Biochemist: The target is phosphodeoxyriboaldolase from Lentinula, possibly just one domain of it: MALTDKEWKIAIEEKISQLKNTDNDGTVAAHTGGSQTKFITITHPSDPLFPSTIDHTLLKLDASSAQIDVLCYEAIRYGLKSCCVNGVHVQQVAERLHGSKSIPCAVIGFPLGASTTAVKVFEAQDAIFNGACEINMVINIGMLKYQSYTTVFNNIRAVAEECHVYQPQLHQHN

The starting design is a 67-residue minibinder: MSREELDAELLLVFISVNLLRNTITLTFIFRDGDTYTILSETFEYDEDEEDPEEAALEAAGIVVRRR

A model of the two together, with the target as the first chain:
């Protein structure tokens, strides 16, 4: 049974407090018995809206196919976890990364997080169909600010369920 | 109620679903003056018959409620 908005608020505030007070030892348990908490400080005000720290990323509105090839080459050469791109580039990335340790990643609802749940689900479906093995969904900040946490959770659930549906097909990527 | 406390420090939240490793990563981006802090946590879920809602709850680090 889903939590109420009040219960969600308490849990989220507690989680954020734990993360702010952690010095890299990962106090939130992962299912594998050890979570990795990354603490990265970025001092340039314009960079955090485009988090290049989600592994190797190219999200420019005018990204060229050649720039996407360079992104993939760098990920393979330096053993980076993923190449994160807008949906239109996913198929190219999947083709370039095939057989490597690096995986294709697609952003969903980027940058505003303000698309409806149905649109985000369809965007995820399309990206996975084109070869994405990882989905980065931007959360609706307005819903968080106005404590519509149940709406945020249902948005997350809908996208995660769609990812679950495609899991058998994704096992053949490697 | 501290709605302003939560919203004033938090700029962006991602959820990343990695379908090969069956992981969900929750990433928070905070603004602290002229600096930005990125915190992330990764949670593994069972790929078989596991409920995606339960995986999302565990990734958020929030109490899991059983039926």
């Amino acid at each position: 049974m889903a939590l109420t908005d009040k219960e969600w608020k308490i849990a989220i505030e507690e989680k954020i407090s734990q993360l702010k007070n952690t010095d890299n030892d990962g106090t939130v348990a992962a299912h594998t018995g050890g979570s990795q908490t990354k603490f990265i400080t970025i001092t340039h005000p314009s960079d955090p809206l485009f988090p290049s720290t989600i592994d190797h990323t190219l999200l420019k509105l005018d990204a060229s196919s050649a720039q996407i090839d360079v992104l993939c080459y760098e990920a393979i050469r330096y053993g980076l976890k993923s190449c994160c791109v807008n949906g239109v580039h996913v198929q190219q990335v999947a083709e370039r990364l095939h057989g490597s340790k690096s995986i294709p990643c697609a952003v969903i609802g980027f940058p505003l997080g303000a698309s409806t749940t149905a649109v985000k689900v369809f965007e995820a479906q399309d990206a996975i169909f084109n070869g994405a093995c990882e989905i980065n969904m931007v959360i609706n900040i307005g819903m968080l600010k106005y404590q519509s946490y149940t709406t945020v959770f249902n948005n997350i659930r809908a996208v995660a369920e769609e990812c679950h549906v495609y899991q058998p097909q994704l096992h053949q990527h490697n | 109620m501290s709605r302003e406390e939560l919203d004033a420090e938090l700029l962006l939240v991602f959820i990343s679903v990695n379908l090969l490793r069956n992981t969900i990563t929750l990433t928070f981006i905070f603004r602290d003056g002229d600096t930005y802090t990125i915190l992330s946590e990764t949670f593994e879920y069972d790929e078989d018959e596991e409920d995606p809602e339960e995986a999302a709850l565990e990734a958020a680090g929030i109490v899991v409620r059983r039926r």

What does the site look like?

Structural biologist: It includes a target strand running from E134 to V138, nearby loops, and helices bearing residues such as W8, I16, F153 and R157. The starting binder has no reliable placement on the target. All structures and binding effects here are computed, not measured.

Biochemist: Is it true that E50→D, in the binder's helix, would leave binding unaffected?

Structural biologist: Yes, predicted binding is essentially unaffected. The shorter acid finds no lasting partner, and the starting design stays the current lead.

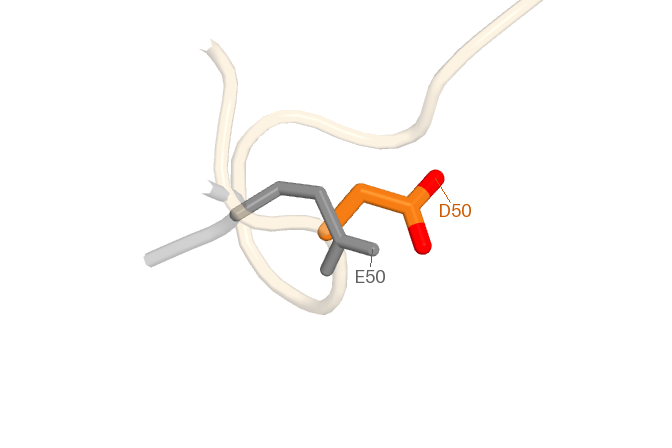
E50→D, with the old binder overlaid on the new pose and no target residue close enough to draw; close-ups show old side chains gray, new ones orange and target residues blue. The close-ups each come from a single predicted structure, whose polar contacts are dashed; only those that persist from model to model count as bonds in the text.

Biochemist: How does I62→L, in the same helix, fare against the current lead?

Structural biologist: About equally, in the prediction. Neither isomer gives a trustworthy pose, so there are no contacts to compare.

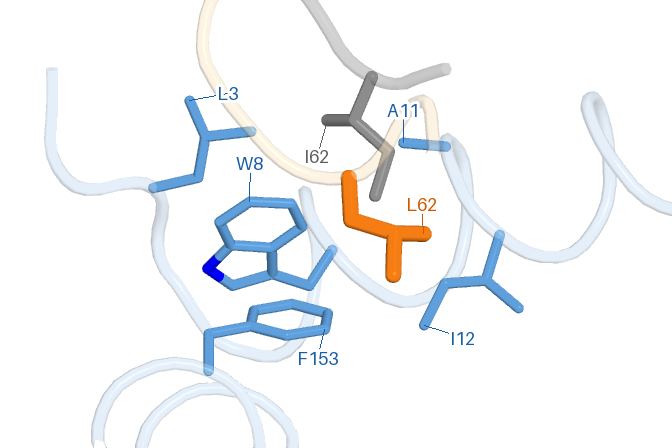
I62→L beside target W8, I12 and F153.

Biochemist: Does I38→V, in the binder's third strand, damage the interface?

Structural biologist: No, predicted binding holds. Valine, one carbon smaller, makes no persistent target contact, and the lead is unchanged.

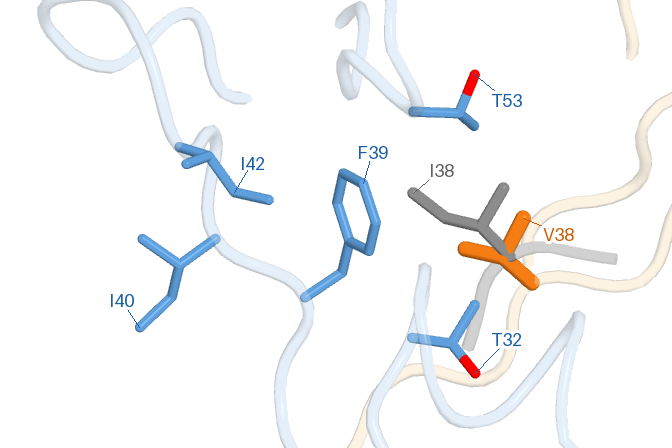
I38→V beside target F39, I40 and I42.

Biochemist: Would S40→Q, along that strand, leave binding as it is?

Structural biologist: Essentially yes, as modelled. Glutamine offers a longer polar side chain, but the binder's placement remains uncertain.

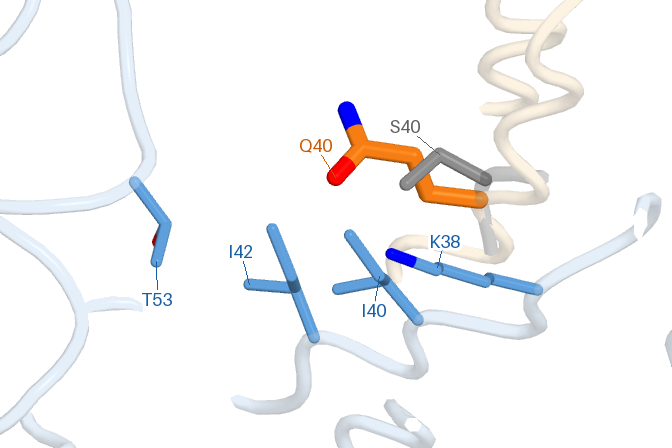
S40→Q beside target K38, I40 and I42.

Biochemist: How does the candidate with L19→I, in a binder loop, compare?

Structural biologist: It is predicted to fare about equally. The pose is unresolved with either residue, so this says little about what the position prefers.

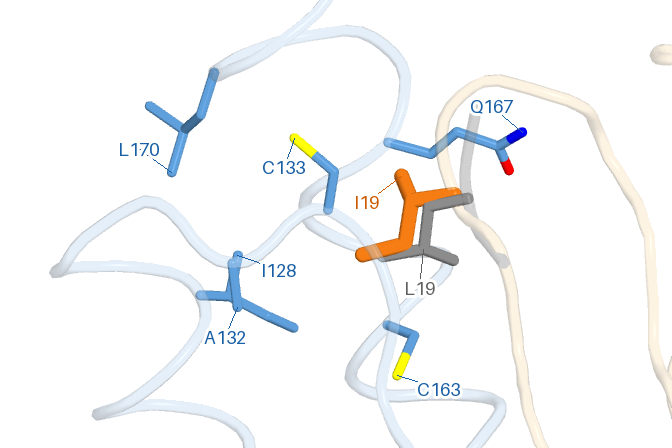
L19→I beside target I128, C133 and C163.

Biochemist: Can you tell me whether P52→A, in the binder's helix, harms the interface?

Structural biologist: It doesn't; binding is predicted to benefit, and this becomes the current lead. The binder now has a definite placement, yet A52 has no stable target contact. The effect may be indirect: alanine frees the backbone from proline's ring, which could let the helix sit differently.

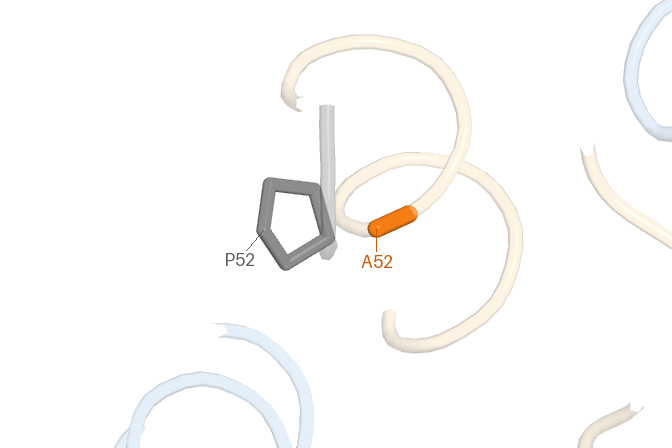
P52→A, old binder overlaid on the new pose, with no target residue close enough to draw.

Biochemist: Is it true that L19→F would make no difference?

Structural biologist: No, predicted binding drops, so leucine stays. It lies against target I128, C133, C163 and L170, with a backbone hydrogen bond to C133. Phenylalanine keeps that bond and trades L170 for I135 and Q167. The contacts don't clearly explain the drop, though a rigid ring may fit less comfortably.

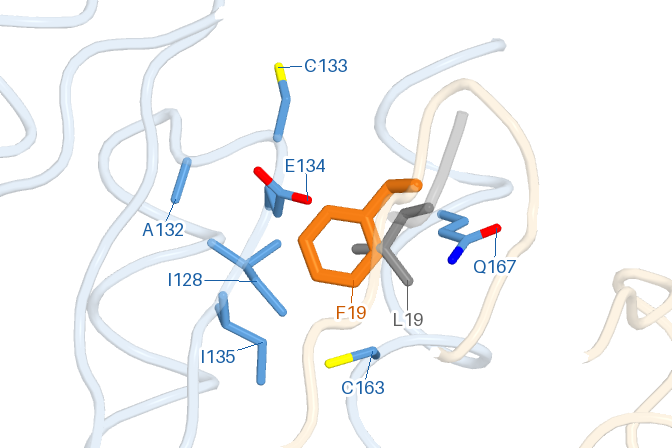
L19→F among target I128, C133, I135, C163 and Q167.

Biochemist: And how does L19→R fare?

Structural biologist: Far better in the prediction, making it the current lead, with A52 retained. Arginine keeps leucine's contacts with target I128, C133 and C163 and the backbone bond to C133. It exchanges L170 for Q167 and P168, and adds hydrogen bonds to the backbone of C163 and Y166. Its flexible stem probably does leucine's job while its tip satisfies carbonyls at the end of a target helix, which neither leucine nor phenylalanine can do.

The binder also repositions: its E50 gains a salt bridge to target R157, while its T42 loses a backbone bond to target Q36.

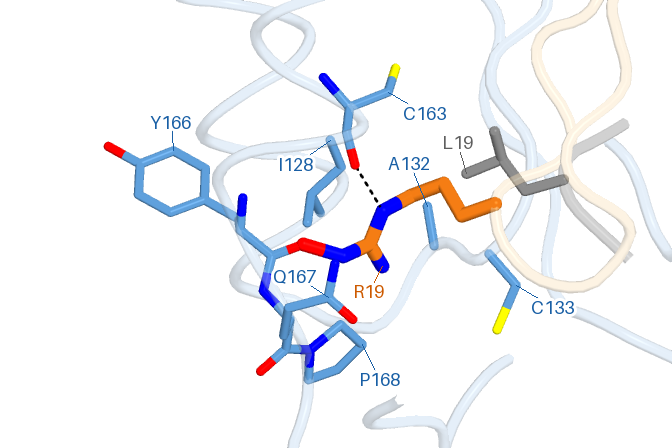
L19→R among target I128, C133, C163, Y166, Q167 and P168.

Biochemist: Does E47→P, in the loop before the binder's helix, damage the interface?

Structural biologist: Yes, predicted binding suffers badly, and the lead stands. E47 has no regular target partner, yet with proline the binder loses its reliable placement. Contacts don't account for that; perhaps the loop needs a shape that proline forbids.

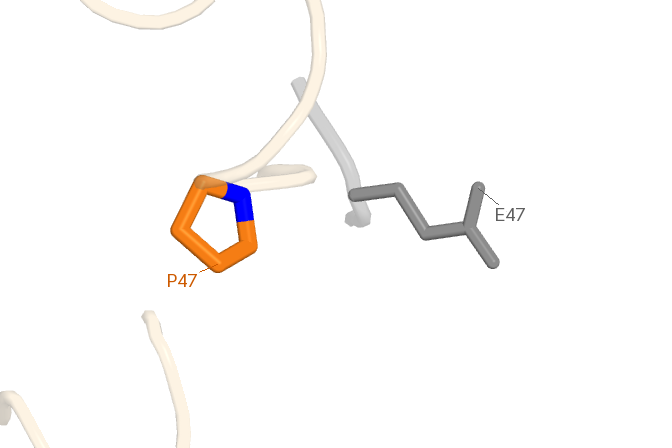
E47→P, overlaid on the earlier design's pose, with no target residue close enough to draw.

Biochemist: Would G61→A, in the helix, leave binding unaffected?

Structural biologist: No, it is expected to fall sharply. Glycine only grazes target I12, L144 and Y149. Alanine meets target K15 instead, and the binder moves. Despite new contacts elsewhere, the E50 salt bridge goes, as does binder E53's hold on target I156 and R157. There may be no room for even a methyl group in the original arrangement, so glycine stays.

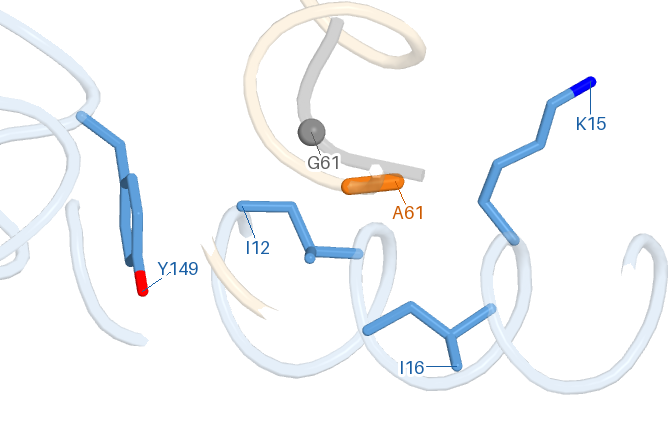
G61→A beside target I12, K15, I16 and Y149.

Biochemist: How does L12→R, in the binder's first strand, compare with the current lead?

Structural biologist: About equally, by prediction, so it isn't carried forward. Leucine rests on target V138, whereas arginine hydrogen-bonds to the backbone of target P111. Binder R19 also picks up a bond to target A132's backbone. The polar gains may simply offset the lost hydrophobic contact.

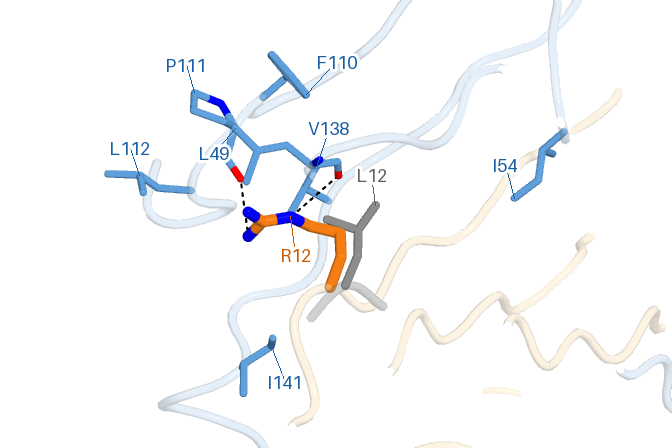
L12→R beside target F110, P111 and V138.

Biochemist: Does L57→M, in the helix, hurt the interface?

Structural biologist: Yes, severely, in the model. Leucine nestles among target W8, Y149, V152 and F153, while methionine keeps only F153. The binder shifts, losing the E50 salt bridge and its I15's contacts with target I139 and I156. This largely aromatic pocket seems to need leucine's branched shape as well as its hydrophobicity.

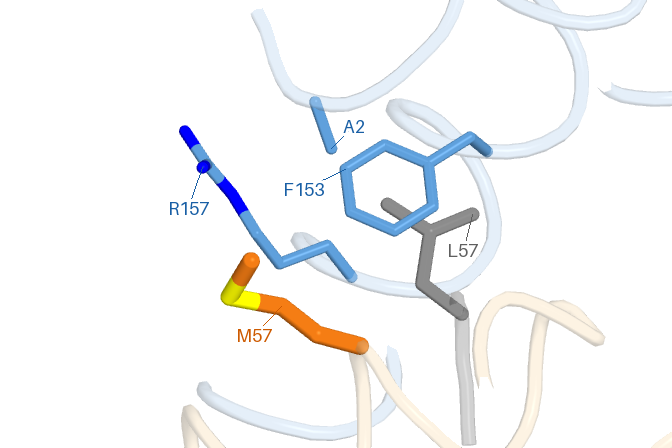
L57→M, old binder overlaid on the new pose, beside target A2, F153 and R157.

Biochemist: Is it true that L57→N would leave binding unaffected?

Structural biologist: No, predicted binding drops steeply, so leucine is kept. Asparagine touches target F153 and R157 but leaves the rest of the pocket. In the altered pose, the E50 salt bridge is gone and binder E53 sits near the like charge of target E161. A polar amide probably suits that pocket poorly, despite its leucine-like outline.

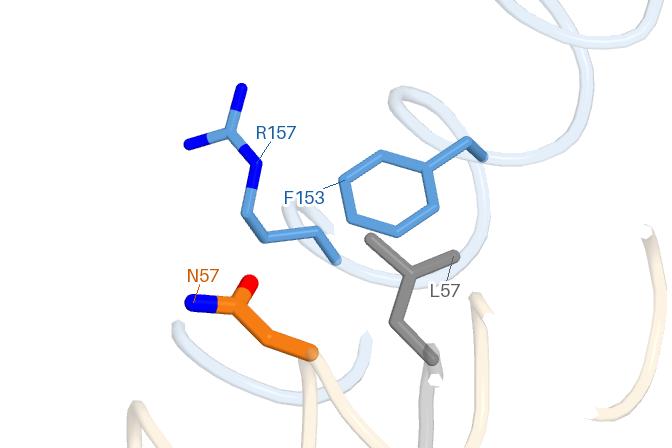
L57→N, old binder overlaid on the new pose, beside target F153 and R157.

Biochemist: How does R3→L, near the binder's N-terminus, fare?

Structural biologist: Far worse, as computed, and it is set aside. Arginine has no consistent target contact, and leucine merely brushes the target's L19. But the binder resettles, and its V13 and F14 lose target I141 and V138, respectively. The local contacts don't explain why.

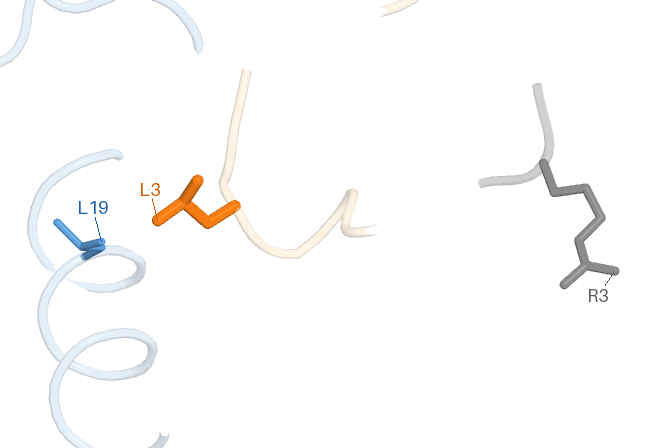
R3→L, old binder overlaid on the new pose, beside target L19.

Biochemist: Does E50→D damage the interface when made in the current lead?

Structural biologist: Yes, predicted binding suffers greatly, so glutamate remains. Here E50 pairs with target R157, while aspartate, one methylene shorter, holds on to nothing. The binder moves, and its E53 approaches target E161. The same change is neutral in the starting design, presumably because there is no established salt bridge to lose.

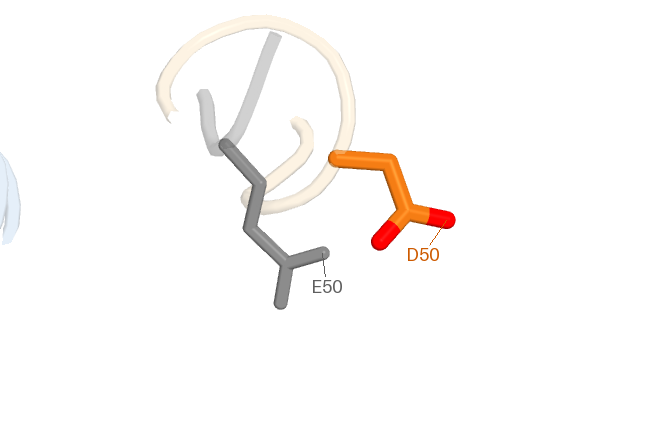
E50→D, old binder overlaid on the new pose, with no target residue close enough to draw.

Biochemist: Would R19→P leave binding where it is?

Structural biologist: No, the prediction is a large drop, and arginine stays. Proline retains only target Q167, which it touches and bonds to through the backbone. The bonds to target C133, C163 and Y166 vanish as the binder shifts. Proline has neither a backbone NH nor a long polar side chain, which likely explains those losses.

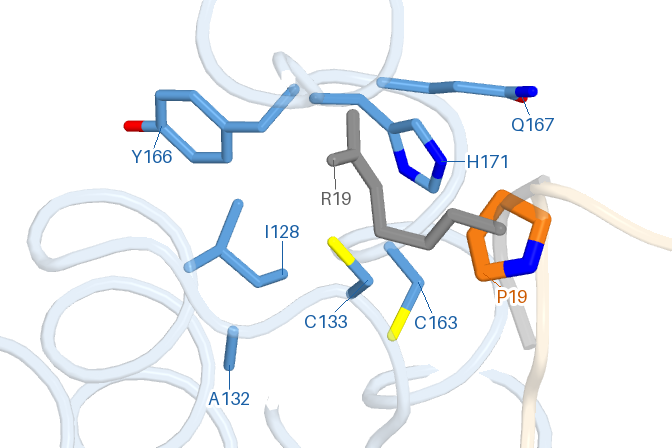
R19→P among target C133, C163, Y166 and Q167.

Biochemist: How does the candidate with E41→Q, in the third strand, compare?

Structural biologist: It is predicted to fare far worse, leaving the lead unchanged. Glutamate lies against target H31 and hydrogen-bonds to it. Glutamine instead touches target L19 and bonds to target S35, in a pose that lacks the E50 salt bridge and brings binder E49 and E53 near target E161. The side chains are similar in size, so the charge may be what holds the histidine.

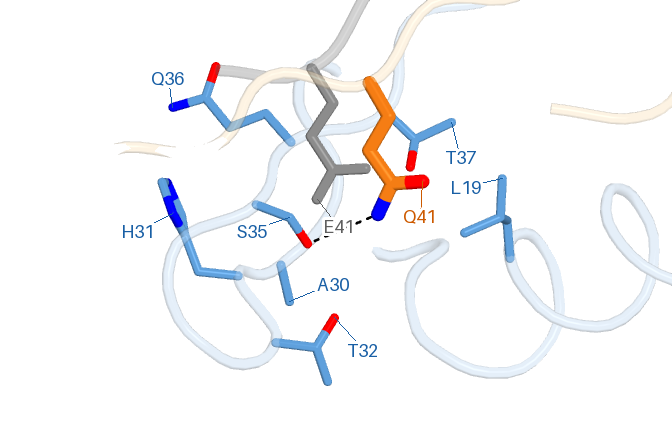
E41→Q beside target L19, H31 and S35.

Biochemist: Does R65→Q, late in the helix, damage the interface?

Structural biologist: Yes, predicted binding suffers heavily. Arginine forms a salt bridge with target E13 and leans on target I16; glutamine, shorter and neutral, keeps neither. The binder slides, losing the E50 salt bridge too. Charge and reach both plausibly matter.

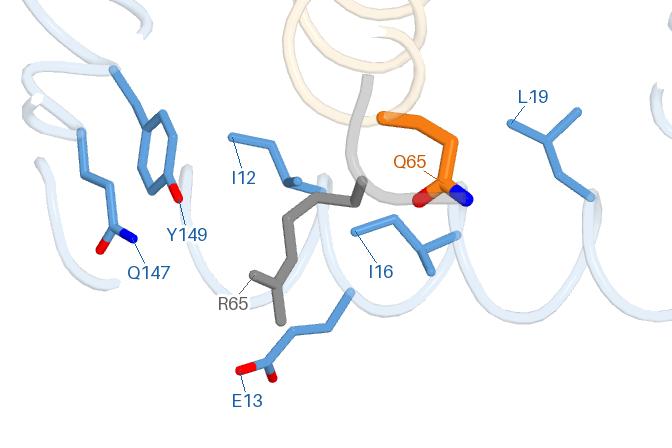
R65→Q beside target I12, E13 and I16.

Biochemist: Which design is best overall?

Structural biologist: The one with L19→R/P52→A, predicted to bind far better than the start, with a confidently modelled interface: MSREELDAELLLVFISVNRLRNTITLTFIFRDGDTYTILSETFEYDEDEEDAEEAALEAAGIVVRRR

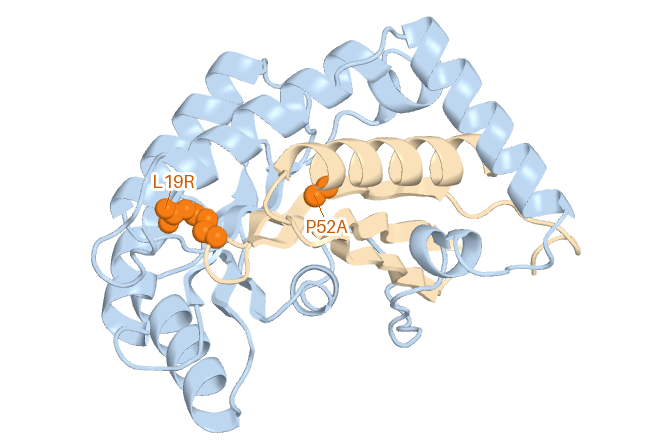
The whole final complex, target pale blue and binder pale orange, with side chains that differ from the start as orange spheres.

Biochemist: So what does this target want from a binder?

Structural biologist: The predictions favor a strand paired with the target's own: binder V13, I15 and V17 make backbone bonds to target I139, M137 and I135, with hydrophobic side chains alongside, though no change tests those three. At binder position 19 they favor arginine, combining a nonpolar stem with a tip that bonds to the target backbone. Position 12 accepts leucine or arginine.

On the binder's helix, they favor leucine at 57 for the pocket around target W8 and F153, glycine at 61, and alanine over proline at 52. Long, charged side chains appear to hold the pose: binder E50 with target R157, binder R65 with target E13, and, from the third strand, binder E41 with target H31.

They disfavor shortening or neutralizing those side chains, proline at 19 or 47, phenylalanine at 19, and poses that bring binder acids near target E161. Even residues without a steady contact, such as binder R3 and E47, can matter to predicted binding.